Side-chain changes in a nanobody designed against glutaredoxin 2

The target is glutaredoxin 2 from Thermotogae, or possibly one domain of it: MKAFYFKNKSCSVCKAFFPKFLEICYEYNIPYEIVEVTENQEKSAQLLVFTVPTIIFLDEEGKEVKRFAQYFGTNEIRNFLDRYFTILDQKSGRR

The starting nanobody (VHH), numbered sequentially like the target, is: QVQLVESGGGLVQPGGSLRLSCAASGFTISNYIVAWFRQAPGKEREGVSWLSASGSKRTYVDSVKDRFTISRHNANNTVYLQMNMLKPEDTAIYYCAAVQDLGGDEVGEVEKYWGQGTQVTVSS

A model of the two together, with the target as the first chain:
């Protein structure tokens, strides 16, 4: 799994939430990329990112399996990740 | 076949108005996040406006705020962009887009769709 964190310089919510995003990525051992949307307009457009903060999770095949783009908190993200990794462990039958 | 098809673009004088339409087929737009993007000559594609899947929140890039209005009409499976007080800087190809909003902790592939674009030219 890989995560994107989309932000811009003027986004106070992005600044406040960023440490929580990093904590979650550390807890779940998820590699991440930070995208400054004003400096990466085409990449943001190709991923259909039009607000910040936006978090996108890709599976190991690079397919988008979740995004959080509006009102969201750490509980919603953790609940999704718990379910995702539970489903993944059931499919693989190993850890 | 899943499609988004934009229409309503054209040539307009500065200060004029246009209404862009984005007709969806092969899926129901009512449960999707919908957005308009634009690409001016020699520039990267940028977000213009966005409407939440619930329809409760709208967002606009600062340069079009109070001039553009995004809306969704579920009965017609269509998204609109009303563009007022048009400026030469608004000249671009306008693209409609939709992205699936998976609720809660639901896991699955997020479906994303783009339209082909419609040209808007504001004469300078």
């Amino acid at each position: 799994m890989k995560a994107f964190y989309f932000k811009n310089k003027s986004c106070s919510v992005c600044k406040a939430f960023f440490p929580k995003f990093l904590e979650i990525c550390y807890e779940y051992n998820i590699p991440y990329e930070i995208v400054e949307v004003t400096e990466n307009q085409e990449k943001s457009a190709q991923l259909l990112v039009f607000t910040v903060p936006t978090i996108i999770f890709l599976d190991e095949e690079g397919k988008e399996v979740k995004r959080f783009a509006q009102y969201f908190g750490t509980n919603e993200i953790r609940n999704f990740l718990d379910r995702y990794f539970t489903i993944l462990d059931q499919k693989s039958g190993r850890r | 076949q899943v499609q988004l098809v934009e229409s309503g673009g054209g040539l307009v004088q500065p200060g004029g108005s246009l209404r862009l339409s984005c007709a969806a087929s092969g899926f129901t737009i009512s449960n999707y996040i919908v957005a308009w993007f634009r690409q001016a000559p020699g520039k990267e594609r940028e977000g213009v406006s966005w409407l939440s899947a619930s329809g409760s929140k709208r967002t606009y890039v600062d340069s079009v705020k109070d001039r553009f209005t995004i809306s969704r009409h579920n009965a017609n499976n269509t998204v609109y962009l009303q563009m007022n007080m048009l400026k030469p800087e608004d000249t671009a190809i306008y693209y409609c887009a939709a992205v699936q909003d998976l609720g809660g902790d639901e896991v699955g592939e997020v479906e994303k769709y783009w339209g082909q674009g419609t040209q808007v030219t504001v004469s300078s």

All structures and outcomes here are computed predictions of interface quality, and none has been tested by experiment.

The first variant, G108E+K112D, is strongly disfavored by the calculation. In the starting design, K112 of CDR3 lies against target L48 and forms a salt bridge with target E64, although the like-charged target R67 is nearby. Binder G108 only grazes target E64 and V65. The variant has no reliable pose, so its contacts cannot be read. Placing acids near E64 while removing its partner is a plausible cause, but the two changes cannot be separated. The starting design remains the current lead.

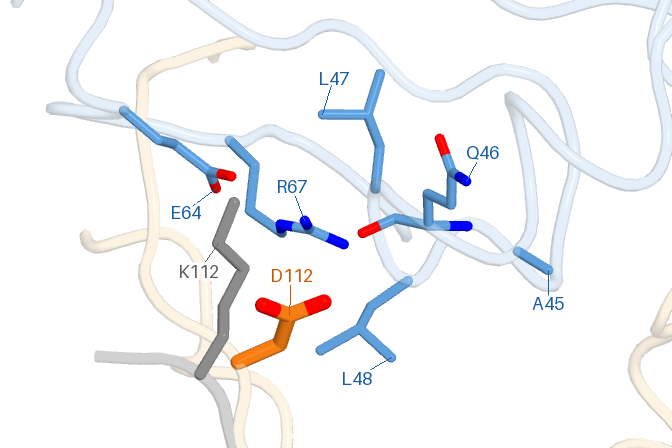
K112D laid onto the earlier pose near target L48, E64 and R67, with the old side chain gray, the new one orange and target residues blue. In every panel, a dashed line is a polar contact in that particular model; a bond that most other predictions lack is treated as absent in the text.

D105M, in CDR3, is expected to make little difference. The aspartate rests against N79 and R83 of a target helix. Methionine keeps the R83 contact and adds a backbone hydrogen bond to it, but leaves N79. An acid therefore seems dispensable here, and the lead is unchanged.

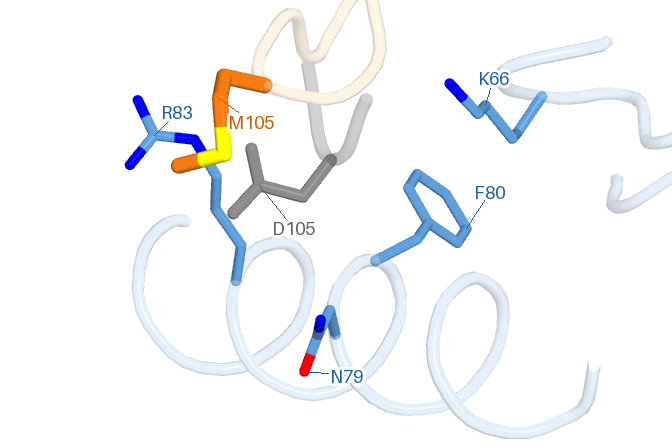
D105M with target N79, F80 and R83.

The calculation strongly disfavors A98E+V99Q+L102D, all in CDR3. In the lead, A98 sits at the edge of target L48, V99 presses against target F50 and R67, and the backbone of L102 hydrogen-bonds to target K66. No dependable pose remains. Polar and charged groups would be costly to bury beside L48 and F50, which may explain the result, though no single change can be blamed.

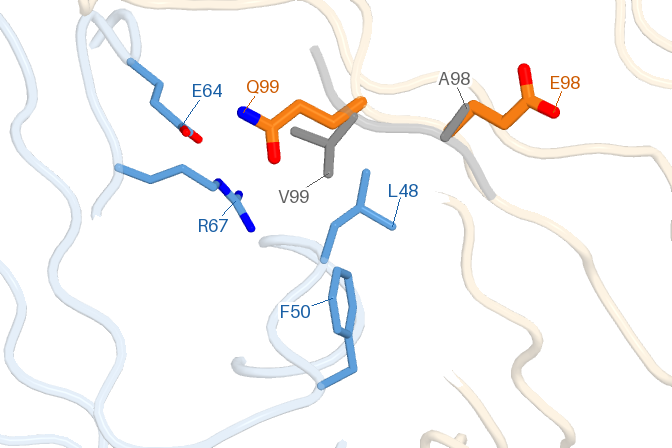
V99Q and A98E laid onto the earlier pose, with target L48, F50, E64 and R67.

D105L+K112R is expected to hurt. Arginine reproduces the salt bridge to target E64 and the contact with target L48, remaining close to target R67, but loses the lysine's close packing against E64. Leucine touches target N79 and no longer R83, and CDR2 residue T59 parts from target T51. These small losses may add up, and keeping a positive charge at 112 does not rescue the pair.

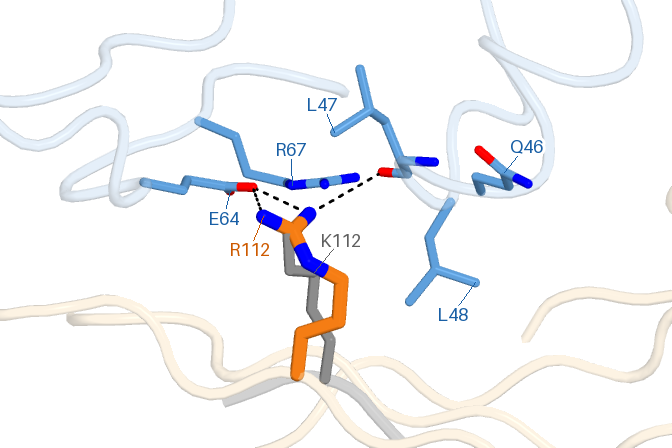
K112R with target L48, E64 and R67.

K57H leaves the prediction about level. This CDR2 lysine has no lasting contact with the target, whereas histidine reaches the target loop at Q70 and Y71 and hydrogen-bonds to Y71. The added contacts bring no clear benefit, and the change is not kept.

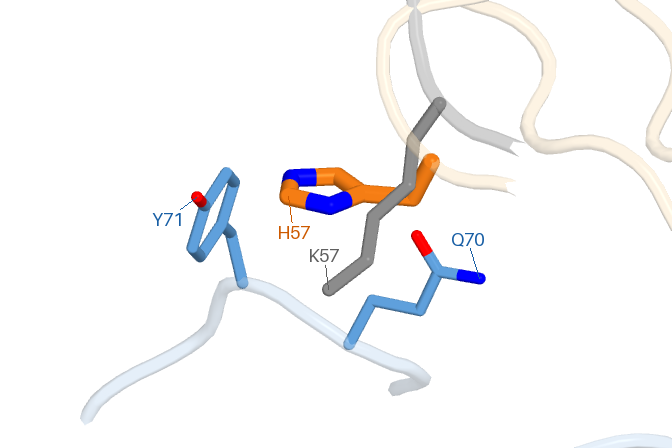
K57H with target Q70 and Y71.

G104S is neither favored nor disfavored. The backbone of this CDR3 glycine hydrogen-bonds to target K66, which serine merely brushes. Binder T59 also loses target T51, and binder D105 loses target R83. The contacts do not explain why these losses cost so little. Glycine stays in the lead.

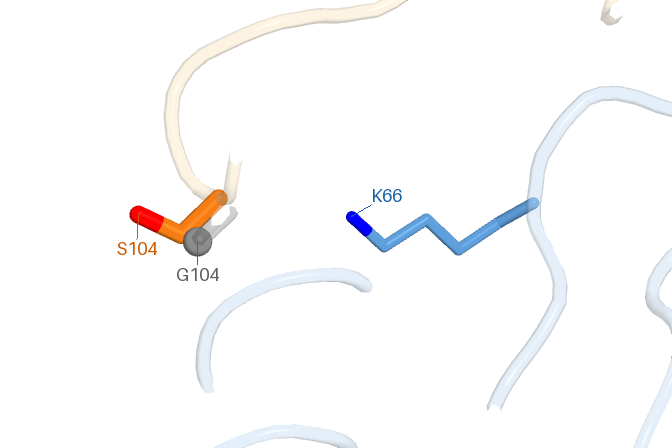
G104S with target K66.

A98I+K112P is expected to hurt badly, and the model finds no convincing placement for it. Proline cannot supply the lysine's salt bridge to target E64, and it removes a backbone NH near the end of CDR3. Isoleucine adds branched bulk where alanine only skims target L48. Either could disturb the base of the loop.

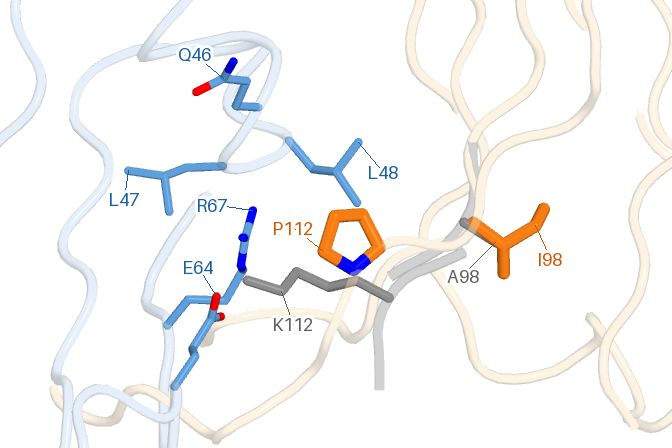
K112P and A98I laid onto the earlier pose, with target L48, E64 and R67.

A35Y+W50I+G103E is heavily disfavored by the calculation. In the lead, A35 of CDR1 and W50 of CDR2 both meet target F50, and the tryptophan also covers target T51 and Q70. G103 of CDR3 is only marginally in touch with target K66. The variant cannot be placed with confidence. Tyrosine may crowd the space that receives F50 while isoleucine removes a broad aromatic surface, and the glutamate may also contribute.

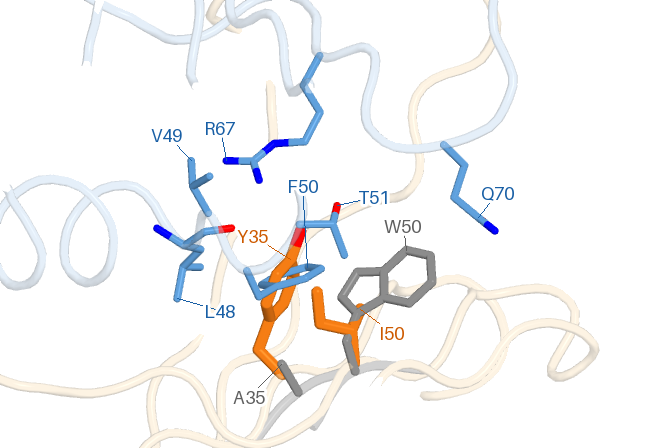
W50I and A35Y laid onto the earlier pose, with target F50, T51 and Q70.

For G103S alone, the predicted outcome is essentially unchanged. Serine, like glycine, makes only glancing contact with target K66. This part of CDR3 appears to accept a small polar side chain without profiting from it, and the lead stays as it is.

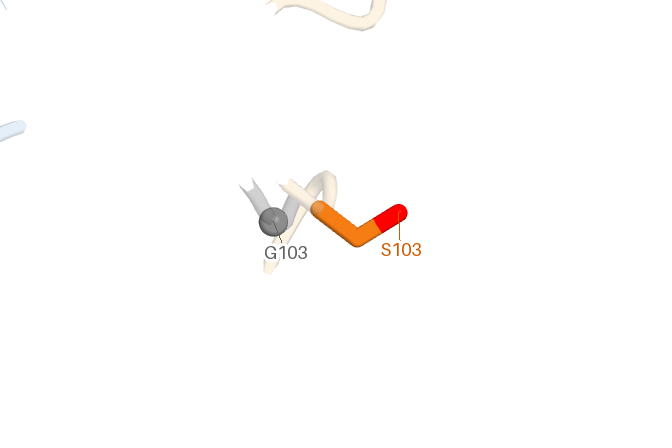
G103S, with no target residue close enough to be drawn.

G108F is disfavored by the calculation. The glycine lies just beside the target at E64 and V65, and with phenylalanine the pose becomes uncertain. Along with the earlier variant carrying G108E, this suggests that CDR3 has little room here or needs a backbone shape that glycine adopts most easily.

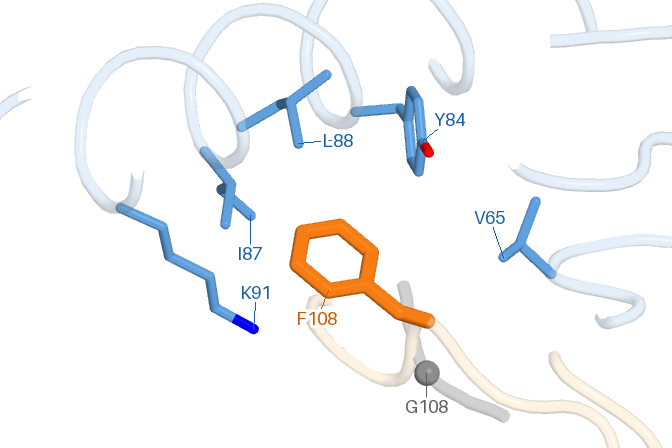
G108F with target V65, Y84, I87 and L88.

Y113F is expected neither to help nor to hurt. The tyrosine, at the end of CDR3, scarcely reaches target L48, and phenylalanine makes no persistent contact. The hydroxyl seems unimportant to the interface, and the change is not adopted.

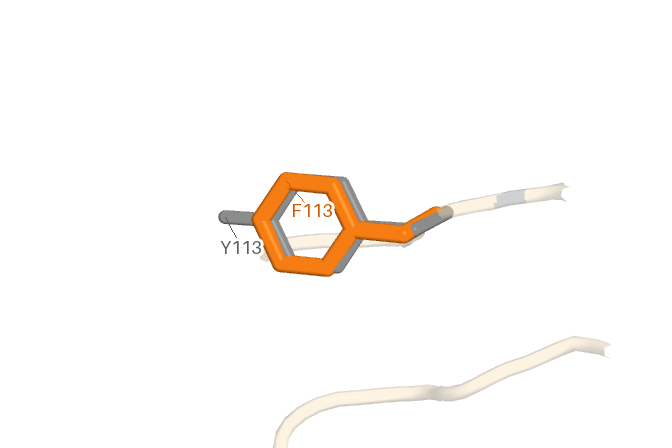
Y113F, with no target residue near enough to be drawn.

V110W is expected to hurt severely. V110 of CDR3 forms a backbone-to-backbone hydrogen bond with target E64 while its side chain nestles against target E64 and V65. Tryptophan yields no trustworthy pose. The large ring probably cannot fit while the two backbones stay close enough to pair.

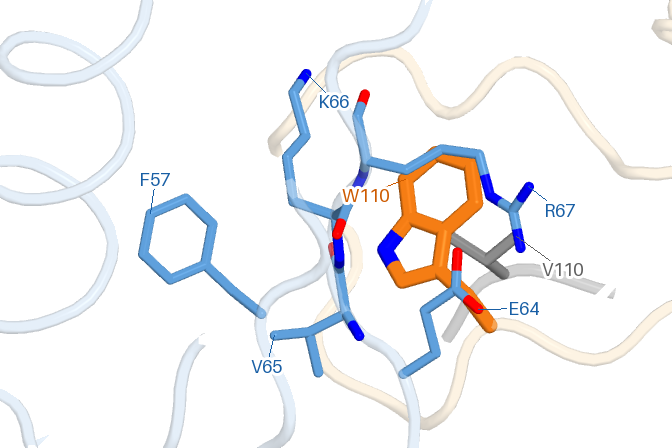
V110W laid onto the earlier pose, with target E64, V65, K66 and R67.

V110D, at the same position, is also strongly disfavored and again leaves the binder without a settled pose. Aspartate is close to valine in size, so bulk alone cannot account for both results. It would put a negative charge beside target E64 and remove nonpolar contact with target V65. The site appears to need a side chain that is both compact and hydrophobic.

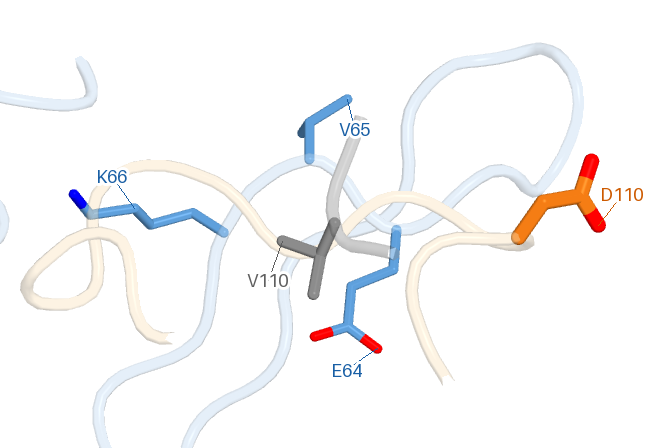
V110D laid onto the earlier pose, with target E64, V65 and K66.

The calculation weighs heavily against A97L+G103D. Both CDR3 residues make only faint contact in the lead, A97 with target L48 and G103 with target K66, and the variant has no credible pose. Leucine may overfill the base of the loop. However, the earlier tolerance of serine at 103 does not show that an acid is harmless there, so the cause is unresolved.

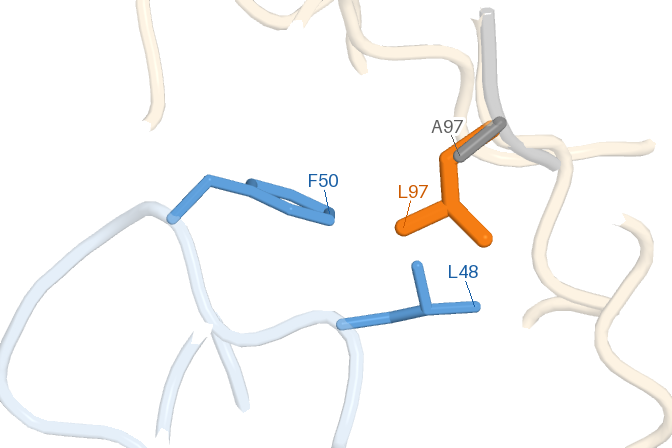
A97L laid onto the earlier pose, with target L48 and F50.

V99E+D105E+E106Y is expected to hurt greatly. It replaces the valine lying against target F50 and R67 with an acid, lengthens the acid beside target N79 and R83, and puts a ring where E106 lightly touches target K66 and F80. No reliable complex results. This is another strongly disfavored variant with a polar residue at 99, which casts suspicion on that change without isolating it.

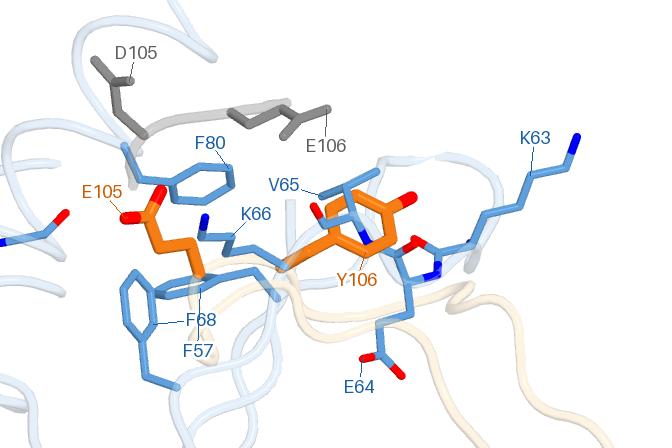
D105E and E106Y laid onto the earlier pose, with target V65, K66 and F80.

V107F is favored by the calculation. The CDR3 valine sits against a helical patch formed by target F80, R83, Y84 and I87, and phenylalanine engages the same residues. Its larger aromatic surface probably fills this mostly hydrophobic site more completely. Binder G108 also gains a backbone-to-backbone hydrogen bond with target V65, suggesting that the loop settles more closely onto the target strand. This variant becomes the current lead.

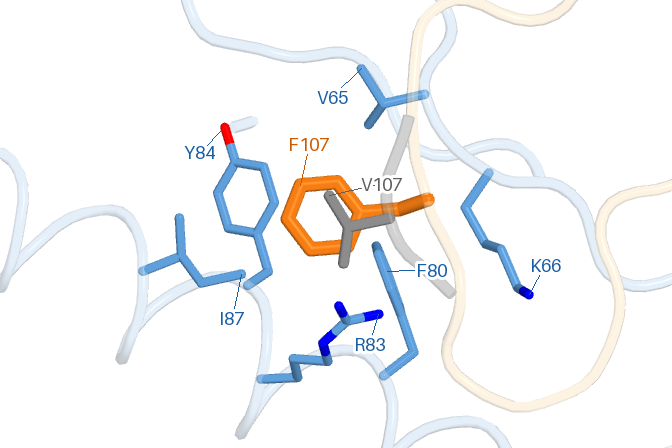
V107F with target V65, F80, R83, Y84 and I87.

Added to that lead, A97G+D105A+E106D is expected to help. With F107 in place, binder D105 touches target N79 and forms a salt bridge with target R83. Alanine keeps only the N79 contact, but D106 takes over the salt bridge while preserving the backbone hydrogen bond that E106 now makes to target K66. Glycine at 97 loosens the alanine's contact with target L48. In the framework, W114 gains contact with target Q46, and E44 loses a hydrogen bond to the backbone of target E42. The gain may reflect a better-seated loop, although no one change can be credited. All three are carried forward.

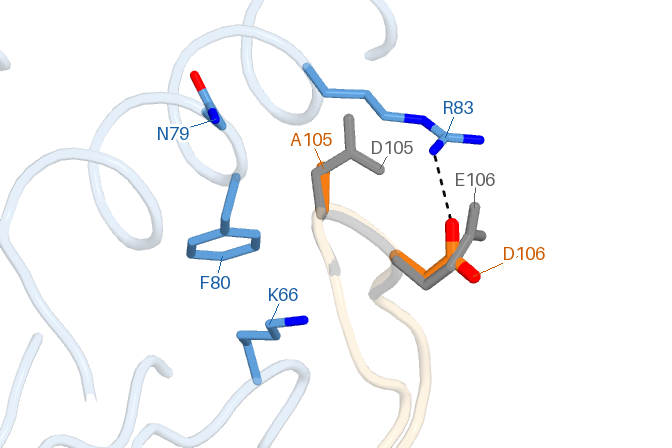
D105A and E106D with target K66, N79, F80 and R83.

The calculation favors L102Y+E109P over this lead. L102, by now only fleetingly in contact with target V65 and K66, becomes a tyrosine whose backbone hydrogen-bonds to K66. Proline gives up the salt bridge from E109 to target K63 and hardly touches target E64. Binder A105 gains contact with target R83 and binder F107 with target V65, while G103 loses a backbone hydrogen bond to K66 and D106 loses its salt bridge to R83. Neither salt bridge therefore seems essential. Proline may stiffen CDR3 in a useful shape, but its effect cannot be separated from that of tyrosine. The variant becomes the current lead.

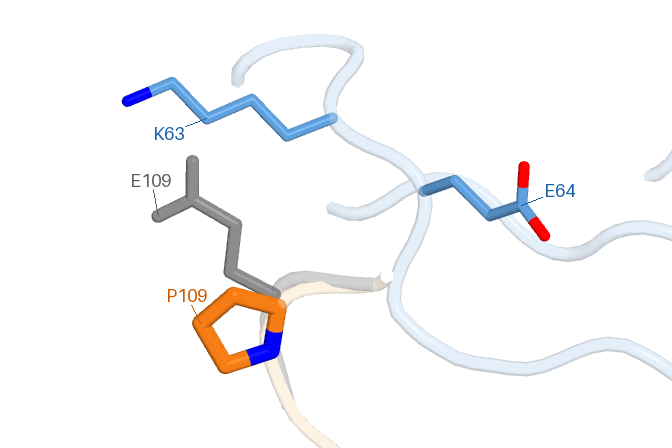
E109P with target K63 and E64.

S54D+G103S has no appreciable predicted effect. Position 54 in CDR2 makes no sustained target contact as either serine or aspartate, and position 103 again only brushes target K66. Neither change is kept.

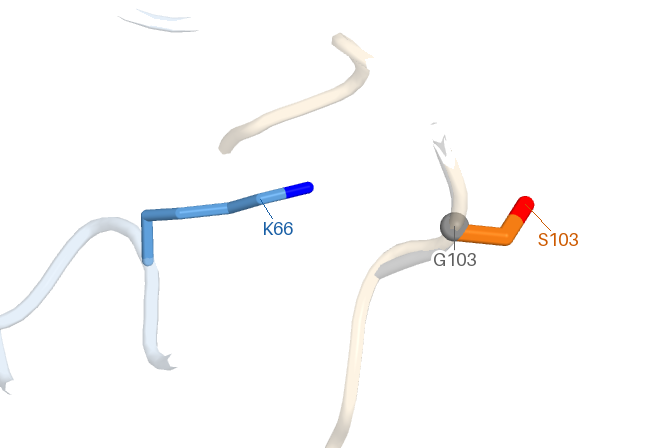
G103S with target K66.

The best design overall carries A97G+L102Y+D105A+E106D+V107F+E109P, all in CDR3. It is strongly favored over the starting design, and its interface is predicted with confidence.

Its sequence is: QVQLVESGGGLVQPGGSLRLSCAASGFTISNYIVAWFRQAPGKEREGVSWLSASGSKRTYVDSVKDRFTISRHNANNTVYLQMNMLKPEDTAIYYCGAVQDYGGADFGPVEKYWGQGTQVTVSS

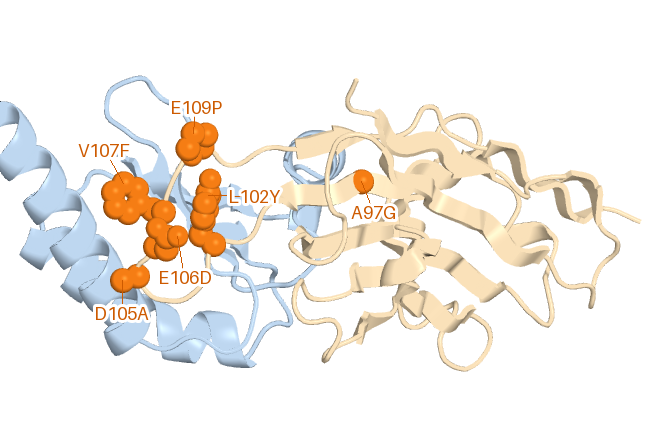
The final complex, with the target pale blue, the binder pale orange and side chains that differ from the start shown as orange spheres.

Against this target, the predictions favor a CDR3 that follows the target from E64 to K66 and sets an aromatic side chain into the neighboring hydrophobic patch. Binder F107 fills that role, meeting target V65, K66, F80, R83, Y84 and I87, and V107F is the only change shown to be favored on its own. The backbones of binder G108 and V110 pair with target V65 and E64, while those of Y102, G104 and D106 hydrogen-bond to target K66. The calculation prefers glycine at 108 and a compact hydrophobic residue at 110. Lysine at 112, which pairs with target E64, is worth retaining, although it was never changed alone.

The predictions also favor keeping the target's L48 and F50 region covered by largely nonpolar surfaces. Binder F37, V99 and W114 meet L48, and binder W50 and T59 meet F50, while framework R45 adds a salt bridge to target E42. Binder positions 54, 57, 105 and 113 appear more permissive, and 103 and 104 accept serine. The changes to avoid are a large ring at 108 or 110 and an acid at 110. On the weaker evidence of combined changes, the predictions also argue against added bulk at 35, 97 or 98, polar residues at 99, acids at 103 or 108, and loss of W50 or K112.